# An antibody Fv against a Double Cache domain

The surface that the antibody covers is formed mostly by β-strands, with aromatic and aliphatic side chains at its center and charged ones around its rim. It belongs to a Double Cache domain-containing protein from an unclassified member of the Desulfobulbaceae. All structures and binding effects described here are computed predictions, and none has been measured.

Target sequence: MAGEWQRTDGGYLIKVNNVQRDGKATVKYFNPRPIHVAQATISRQEGLIKLFLKLQDKGYEGSTYTLYYYAEKDAMAGFYYQAAMDRTYQVIFIRKDKTD

Starting Fv: VH: DVQLQESGPSLVKPSQTLSLTCSVTGDSIEFIFLSWIRKFPGNRLEYMGYVFGGVLTGYNPSLKSRISITRDTSKNQYYLDLNSVTTEDTATYYCANNGFAYWGQGTLVTVSA VL: DIVLTQSPATLSVTPGNSVSLSCRASQSVGNRLHWYQQKSHESPRLLIKYAEDRASGIPSRFRGRGRGTRFRLSINSVETEDFGMYFCQQADIGSSTFGGGTKLEIK

A model of the two together, with the target as the first chain:
């Protein structure tokens, strides 16, 4: 799950580094400017690797990503909860690399 | 390249289960989410729900007690089951990929005694 | 639930003229509103995503505008292939809703 991931419907970027055995990871989020991440946890749900992000900063309080690794296509997909609007979106992130 | 096609019975009796298949072709990244949508007589569209990766689902609350969307883990087929149908479930049923860029041709299902 | 109200219900137009279709949301949806065209005996065709972004292969005569609760789809110089139904959709997981549609017909 480590790497750089770009949301397919915009310029949103997640960078995942330093994935630890206890599920802690260093995660940065960009839209397109950096948005601070209050919480980042990697775990498992129903056999899927799960990444939970909680965002902070003005306008993002309480907003979360709940993402699952889809190994068949090396993608992260799941849900963005937009707390300000109390709405949830389906989202897909593809791995960003320099040859892309 | 990307294609979806719905199949199943065109007539279902009230109280039975409506069961439909969506057959897909194309890169599997296009079907990470697979959704079902229906169009009622009178041109009203209703989003029914989705399945992600064959495992996780999200359903329209109005259908939650009656609906199941699943994937054949051997690939290329997705299923809609809608339990305890009534005549109000008469509609054209569509499957669609992530982003709704591709839709099947639709299949009309009539619920009639 | 978010209710999307489309107006007018029917629009009669001579090819070559321009039209604007309205979609009004009962609550703010930000930019999370999509537009579809559906012709008789066809499946819906995605025209505009996120209020203003044309989908792949959609001609530039289709333009979306709006955010919040008020959205419009404009069609400049309507062509004969443009007649049919037009729907807006708000994109919320599991409870996504569609407008009632606008029928664009030849005058």
């Amino acid at each position: 799950m480590a790497g750089e991931w770009q949301r397919t419907d915009g310029g949103y970027l997640i960078k995942v580094n330093n994935v630890q055995r206890d599920g802690k990871a260093t995660v940065k989020y960009f839209n397109p400017r950096p948005i601070h991440v209050a919480q980042a946890t990697i775990s498992r749900q129903e056999g899927l690797i799960k990444l939970f992000l909680k965002l902070q900063d003005k306008g993002y309080e309480g907003s979360t990503y709940t993402l699952y690794y889809y190994a068949e296509k090396d993608a992260m997909a799941g849900f963005y909860y937009q707390a300000a609007m109390d709405r949830t979106y389906q989202v897909i992130f593809i791995r960003k690399d320099k040859t892309d | 390249d990307v294609q979806l096609q719905e199949s199943g019975p065109s007539l279902v009796k009230p109280s039975q289960t409506l069961s439909l298949t969506c057959s897909v072709t194309g890169d599997s990244i296009e079907f990470i989410f697979l959704s079902w949508i229906r169009k009622f007589p009178g041109n009203r569209l209703e989003y029914m729900g989705y399945v992600f990766g064959g495992v996780l689902t999200g359903y329209n609350p109005s259908l939650k007690s009656r609906i199941s969307i699943t994937r054949d883990t051997s690939k290329n087929q997705y299923y809609l089951d809608l339990n305890s149908v009534t005549t109000e479930d008469t509609a054209t049923y569509y499957c669609a990929n992530n982003g709704f860029a591709y839709w099947g041709q639709g299949t009309l299902v009539t619920v009639s005694a | 639930d978010i209710v999307l109200t489309q107006s007018p219900a029917t629009l009669s137009v001579t090819p070559g003229n321009s039209v604007s279709l309205s979609c009004r949301a009962s609550q703010s949806v930000g930019n999370r509103l999509h537009w579809y065209q559906q012709k008789s005996h066809e499946s819906p065709r995605l025209l505009i995503k996120y209020a203003e972004d044309r989908a792949s292969g959609i001609p530039s005569r289709f333009r979306g505008r709006g955010r919040g609760t008020r959205f419009r789809l404009s069609i400049n110089s309507v062509e004969t292939e443009d007649f049919g139904m037009y729907f807006c959709q708000q994109a919320d997981i599991g409870s996504s809703t569609f407008g009632g549609g606008t029928k664009l017909e030849i005058k």

Binder residues are marked HC (heavy chain) or LC (light chain), and unmarked residues belong to the target. Numbering is sequential along each chain and follows no antibody scheme. Each trial mutates the running best, initially the starting Fv, and is compared with it.

## The heavy-chain loops and their light-chain neighbors

Trial 1 combines HC Ile32Leu and HC Phe33Leu in CDR-H1. The isoleucine rests on Tyr70, while the phenylalanine covers Ala77, Gly78, Phe79 and Gln90. The variant is a poorer predicted binder and cannot be placed reliably on the target. Leucine may cover this patch less well than a flat ring, although the two mutations cannot be separated.

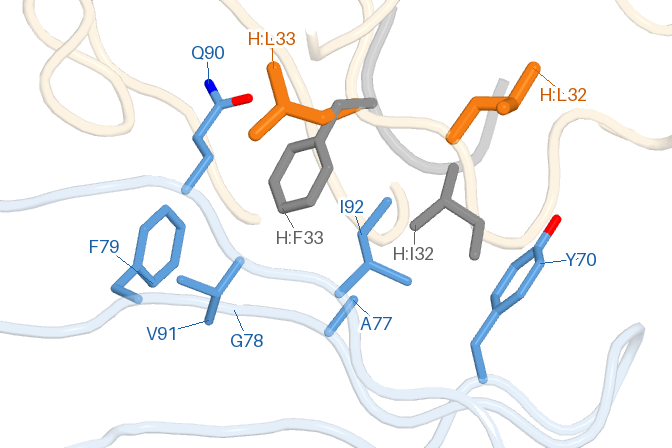
HC Ile32Leu and HC Phe33Leu near Tyr70, Ala77, Phe79 and Gln90, with old side chains gray, new ones orange and target residues blue. Here and below, any dashes link polar atoms that lie close in one sampled model; some don't hold up in repeat predictions, and the text doesn't count them.

Trial 2 makes HC Ile29Lys, HC Asn98Val and LC Arg32Ile. HC Ile29 grazes Lys73 and Ile94, HC Asn98 brushes Ile92, and LC Arg32 lies against Tyr89. The result is a poorer predicted binder with an uncertain binding geometry. Losing the long side chain on Tyr89 could matter, as could either heavy-chain change.

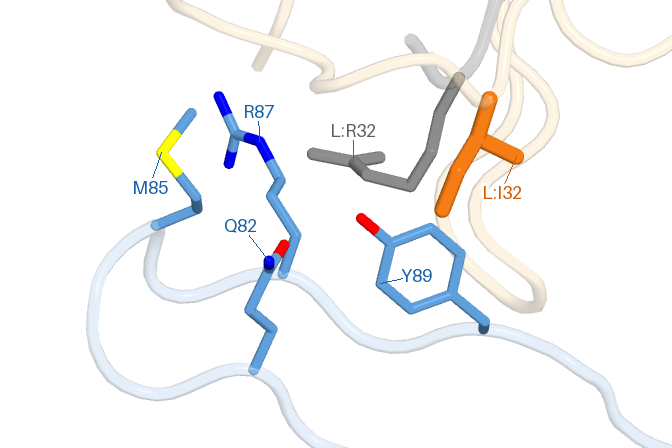
LC Arg32Ile beside Met85, Arg87 and Tyr89.

In trial 3, HC Phe33Arg replaces the ring on Ala77, Gly78, Phe79 and Gln90, and HC Asn98Asp alters the slight contact with Ile92. This is a poorer predicted binder, with no dependable model of the complex. Both mutations bring charge toward largely nonpolar surface, where shedding water is probably costly.

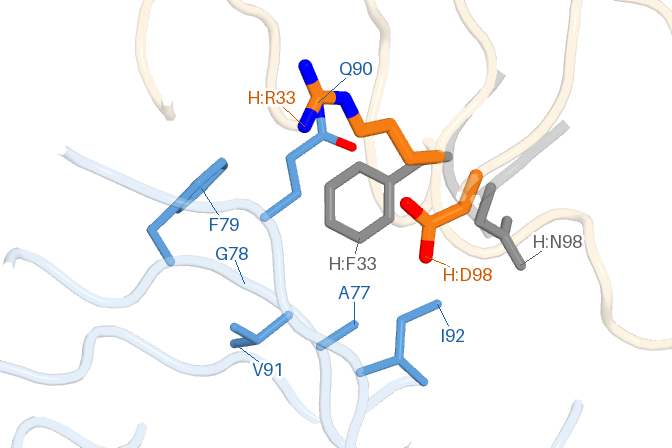
HC Phe33Arg and HC Asn98Asp near Ala77, Phe79, Gln90 and Ile92.

Trial 4 pairs HC Leu56Ile with LC Tyr50His. The CDR-H2 leucine sits against Leu48 and Tyr68, whereas the tyrosine has no lasting target contact. The pair gives a poorer predicted binder whose position is unresolved. Isoleucine branches closer to the backbone than leucine and may fit this site less well.

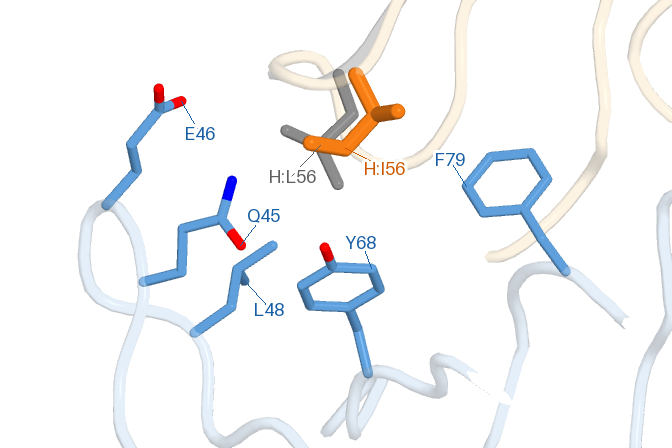
HC Leu56Ile near Leu48, Tyr68 and Phe79.

Trial 5 introduces HC Phe33Glu, on the patch around Gly78, and HC Tyr50Phe, at a residue that just reaches Phe79. It yields a poorer predicted binder without a trustworthy placement. A carboxylate on nonpolar surface seems a likelier cause than the missing hydroxyl, but neither is tested alone.

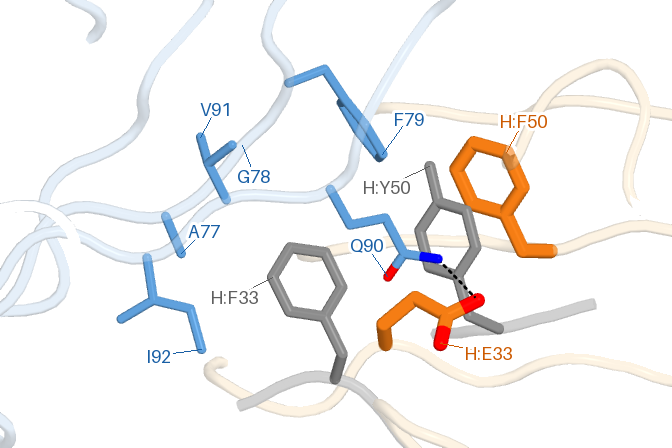
HC Phe33Glu and HC Tyr50Phe near Ala77, Gly78, Phe79 and Gln90.

Trial 6 combines HC Ile29Asp and HC Phe52Tyr. The isoleucine skims Lys73 and Ile94, and the phenylalanine nestles against Leu48, Tyr68 and Ala77. The variant is a poorer predicted binder, and its orientation is unclear. The added hydroxyl may lack room or a partner, or the aspartate may unsettle CDR-H1.

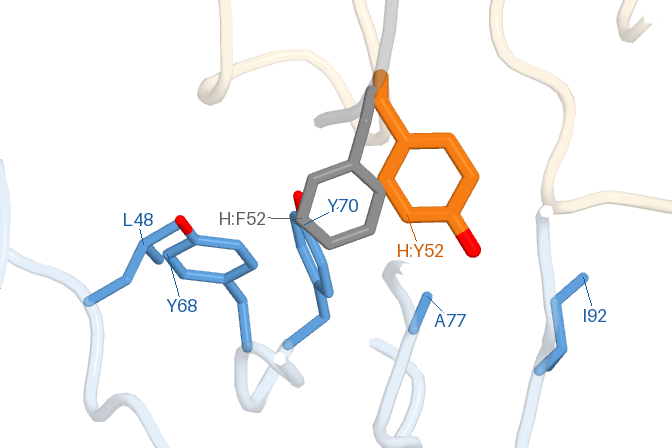
HC Phe52Tyr among Leu48, Tyr68, Tyr70 and Ala77.

In trial 7, HC Leu56Ile again changes the residue on Leu48 and Tyr68, now alongside LC Ser28Lys, at a position without steady contact. This too is a poorer predicted binder that finds no reliable fit. The same outcome with a different partner mutation casts suspicion on HC Ile56, though it does not prove the case.

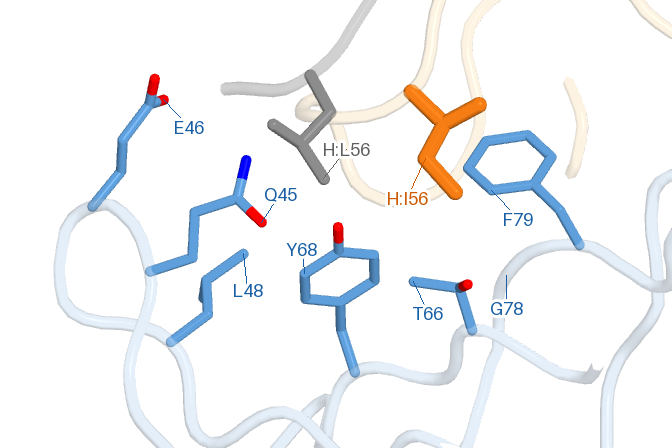
HC Leu56Ile near Leu48, Thr66, Tyr68 and Phe79.

## The rim of the interface

Trial 8 makes only HC Val55Arg, where the valine touches Glu46. The variant is about as good a predicted binder as the running best, and the mutation is not kept. The arginine forms a salt bridge with Glu46, and HC Phe52 gains contact with Gly78 and Phe79. However, HC Leu56 leaves Leu48, and HC Arg71 loses its hydrogen bond to Tyr70 and its salt bridge with Glu72. The gains and losses appear to cancel.

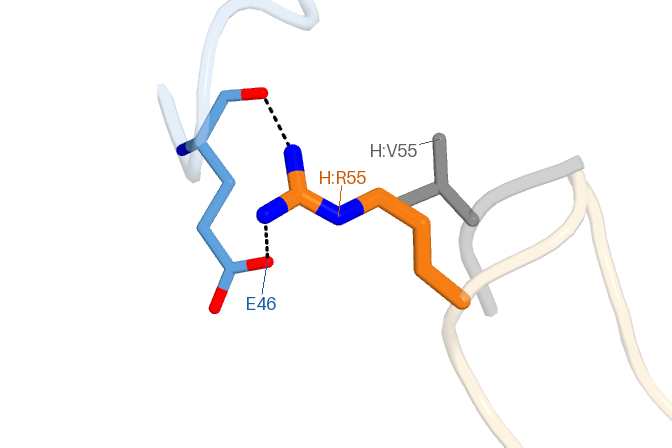
HC Val55Arg beside Glu46.

Trial 9 joins HC Ser28Met to HC Ile29Ala. Both original residues lightly touch Lys73, and the isoleucine also brushes Ile94. The outcome is a poorer predicted binder with no well-defined complex. Such slight contacts hardly explain this. Since lysine, aspartate and alanine in place of HC Ile29 all accompany setbacks, its hydrophobic bulk may support the loop itself.

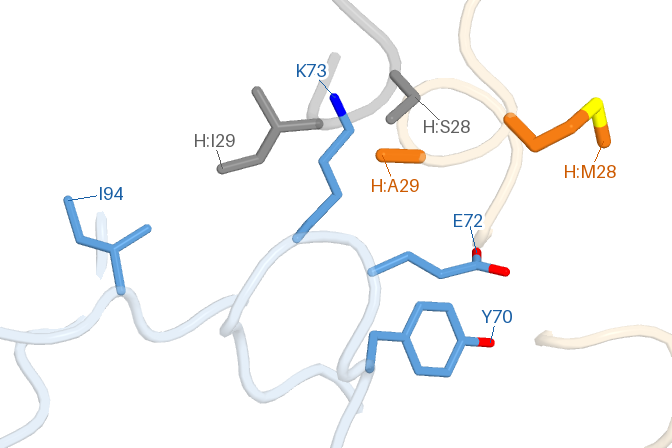
HC Ser28Met and HC Ile29Ala near Tyr70, Lys73 and Ile94.

Trial 10 tests LC Asp92Glu, lengthening a CDR-L3 side chain that forms a salt bridge with Arg87. It is a comparable predicted binder, and the starting Fv remains the running best. The glutamate holds no steady target contact, which suggests that this salt bridge contributes little.

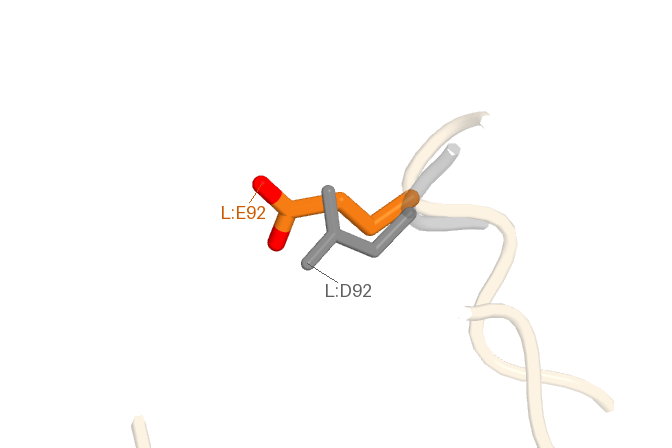
LC Asp92Glu, with no target residue close enough to be drawn.

## The strand around Tyr89 and the patch around Tyr68

Trial 11 combines LC Arg32Tyr, at the contact with Tyr89, and LC Ile93Ala, at a residue lying against Phe79, Thr88 and Gln90. The variant is a better predicted binder and becomes the running best.

LC Tyr32 keeps the contact with Tyr89. LC Ala93 gives up Gln90, stays against Phe79 and Thr88, and makes a backbone-to-backbone hydrogen bond with Thr88. LC Asn31 gains a hydrogen bond to Tyr89, while HC Leu56 loses Leu48 and HC Arg71 loses Glu72. The smaller side chain may let CDR-L3 approach the strand, and the new ring may suit its aromatic neighbor, but the credit is shared.

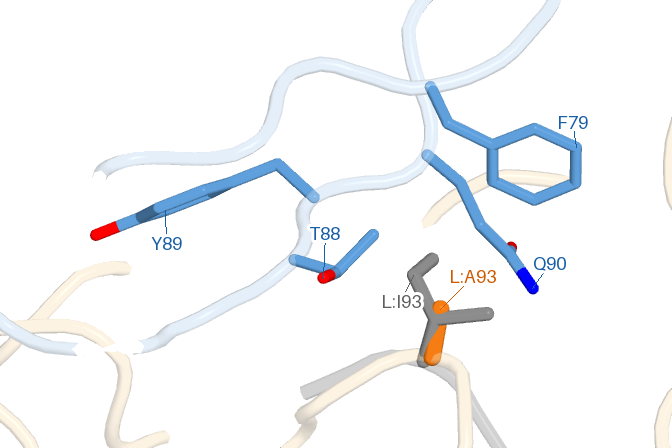
LC Ile93Ala beside Phe79, Thr88, Tyr89 and Gln90.

Trial 12 makes HC Glu30Thr, HC Gly53Leu and LC Ala91Leu, none at a position with steady target contact. Together they give a better predicted binder, and all are carried forward.

HC Leu53 now reaches Tyr70, LC Leu91 grazes Thr88 and Tyr89, and HC Thr30 stays clear of the target. Hydrogen bonds appear from HC Ser28 to Tyr70, LC Gln27 to Arg87 and LC Tyr32 to Arg7. Meanwhile, LC Asn31 lets go of Tyr89, and LC Tyr50 of Asp9 and Tyr89. The leucines plausibly fill empty space, though the scattered changes suggest that the whole interface also resettles.

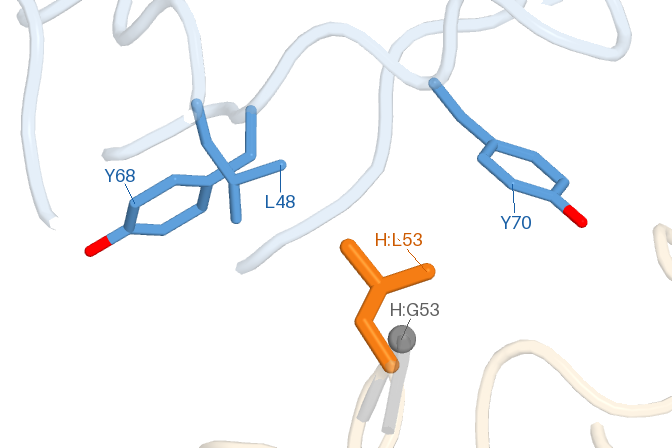
HC Gly53Leu near Leu48, Tyr68 and Tyr70.

Trial 13 pairs HC Leu56Tyr with LC Asn31His. The leucine touches Tyr68, and the asparagine now has no lasting partner. This is a better predicted binder and takes over as the running best.

HC Tyr56 both lies against Tyr68 and hydrogen-bonds to it. LC His31 hydrogen-bonds to Asp9 and rests on Tyr12. In addition, HC Leu53 meets Tyr68, LC Leu91 settles on Tyr89 and the LC Ser28 backbone bonds to Arg87, while HC Ile32 loses a contact with Ile92. Each new ring offers both a flat face and a polar group, which probably suits these partly polar sites.

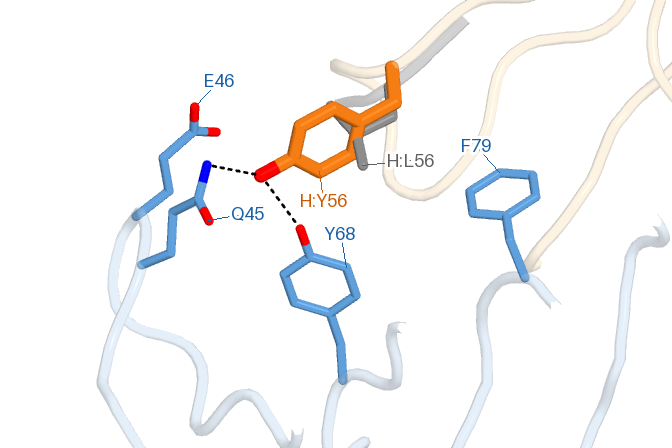
HC Leu56Tyr near Gln45, Glu46, Tyr68 and Phe79.

## CDR-H1 and the surrounding loops

Trial 14 makes HC Ile32Leu alone, at a position that by now has no steady target contact. The variant is a better predicted binder, and the mutation is kept. The leucine makes no steady contact either, and LC Leu91 loses its hold on Tyr89, so the contacts do not explain the gain. The same mutation was part of trial 1, which shows that a combined result cannot settle the value of one mutation in another background.

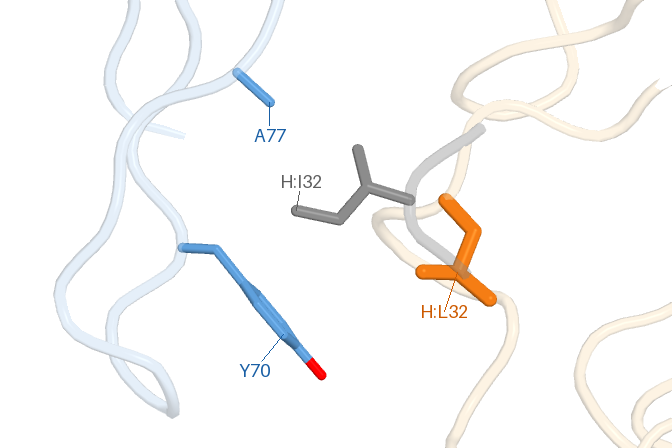
HC Ile32Leu near Tyr70 and Ala77.

Trial 15 combines HC Phe31Ser, HC Val55Gly and LC Asp92Glu. In the running best, HC Phe31 spreads across Tyr68, Tyr69, Tyr70, Met76 and Ala77, and HC Val55 has no steady contact. LC Asp92 lies against Arg87 and hydrogen-bonds to the Thr88 backbone. The combination is a poorer predicted binder.

Neither the serine nor the glycine engages the target, and LC Glu92 keeps only Arg87. HC Leu53 loses Leu48 and Tyr68, and HC Tyr56 loses its hydrogen bond. New contacts from HC Ile29 to Ala75 and from HC Leu32 to Tyr70 and Ala77 apparently fail to compensate. Removal of the broadly engaged ring is the likeliest cause, though it is not isolated.

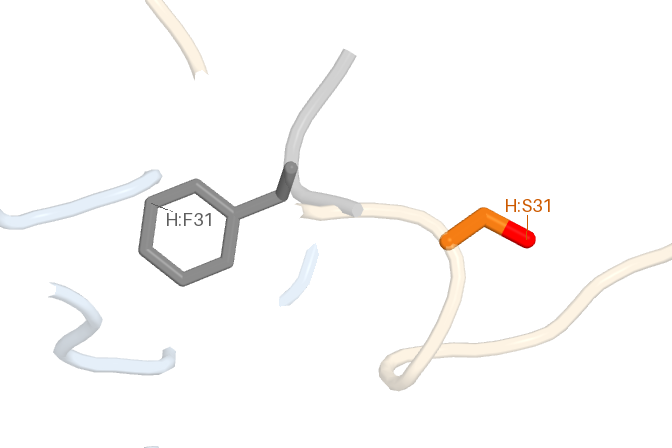
HC Phe31Ser, with no target residue close enough to be drawn.

Trial 16 introduces HC Gly54Thr and HC Phe100Gly, both at residues without steady target contact. The result is a poorer predicted binder. HC Thr54 hydrogen-bonds to Glu46, HC Gly100 makes no steady contact, HC Ile29 gains Ala75 and Ile92, and HC Leu32 gains Tyr70. Yet HC Phe31 comes away from Tyr68, Tyr69 and Tyr70. Exchanging glycines may reshape the loops, trading central packing for a peripheral bond.

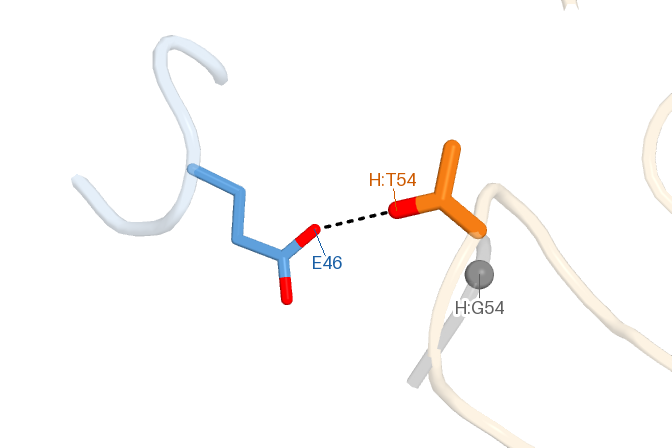
HC Gly54Thr beside Glu46.

Trial 17 makes HC Phe33Pro, HC Leu53Gln and LC Tyr32Phe. HC Phe33 covers Gly78, Phe79 and Gln90, HC Leu53 touches Leu48 and Tyr68, and LC Tyr32 rests on Tyr89 while hydrogen-bonding to Arg7. The variant is a far poorer predicted binder, with no credible placement. It removes a ring, makes a nonpolar contact polar and deletes a bonding hydroxyl, and any of these could contribute.

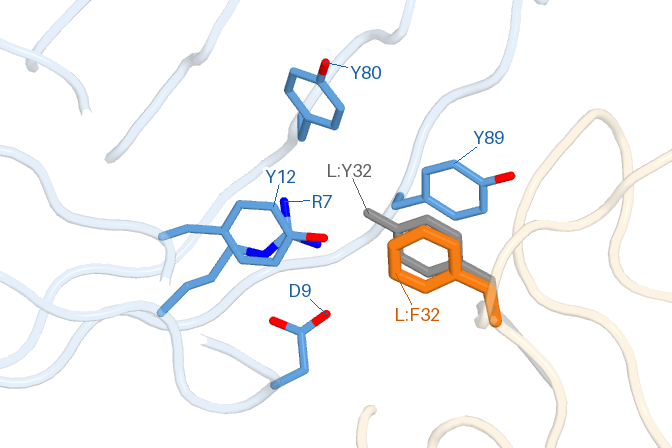
LC Tyr32Phe near Arg7, Asp9, Tyr12 and Tyr89.

## What the target asks of a binder

The best design overall comes from trial 14. It is a far better predicted binder than the starting Fv, and its interface is modelled with confidence. It carries HC Glu30Thr, HC Ile32Leu, HC Gly53Leu and HC Leu56Tyr, together with LC Asn31His, LC Arg32Tyr, LC Ala91Leu and LC Ile93Ala.

Final Fv: VH: DVQLQESGPSLVKPSQTLSLTCSVTGDSITFLFLSWIRKFPGNRLEYMGYVFLGVYTGYNPSLKSRISITRDTSKNQYYLDLNSVTTEDTATYYCANNGFAYWGQGTLVTVSA VL: DIVLTQSPATLSVTPGNSVSLSCRASQSVGHYLHWYQQKSHESPRLLIKYAEDRASGIPSRFRGRGRGTRFRLSINSVETEDFGMYFCQQLDAGSSTFGGGTKLEIK

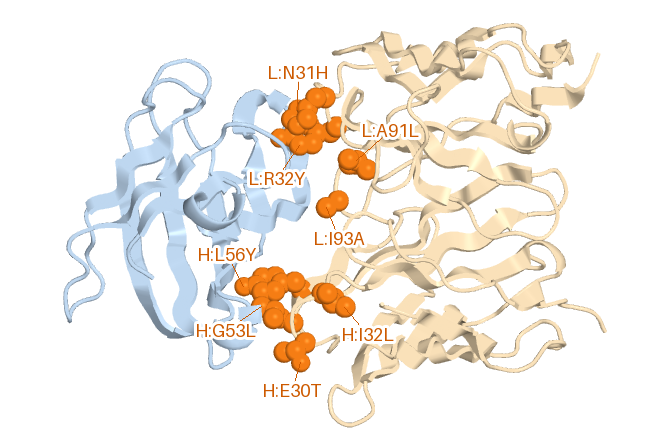
The whole final complex, with the target pale blue, the binder pale orange and side chains that differ from the start as orange spheres.

The predictions favor aromatic and nonpolar cover for the central strands. HC Phe31 spans Tyr68 to Tyr70, Met76 and Ala77, while HC Phe33, HC Tyr50 and HC Phe52 gather around Phe79. HC Leu53 covers Leu48 and Tyr68, and HC Tyr56 adds a ring that can hydrogen-bond to Tyr68.

On the light-chain side, they favor polar rings, with LC His31 facing Asp9 and Tyr12, and LC Tyr32 facing Arg7 and Tyr89. A small residue at LC 93 accompanies backbone pairing with Thr88, and LC Gln27, LC Ser28 and LC Asp92 surround Arg87. At the opposite rim, HC Asp27 pairs with Lys73.

The predictions argue against giving up the rings of HC Phe31 or HC Phe33, placing charge on the nonpolar center, using isoleucine at HC 56 or replacing HC Ile29 with a small or charged residue, although all of this evidence comes from combined mutations. New polar bonds to Glu46 bring no predicted advantage when contacts elsewhere are lost.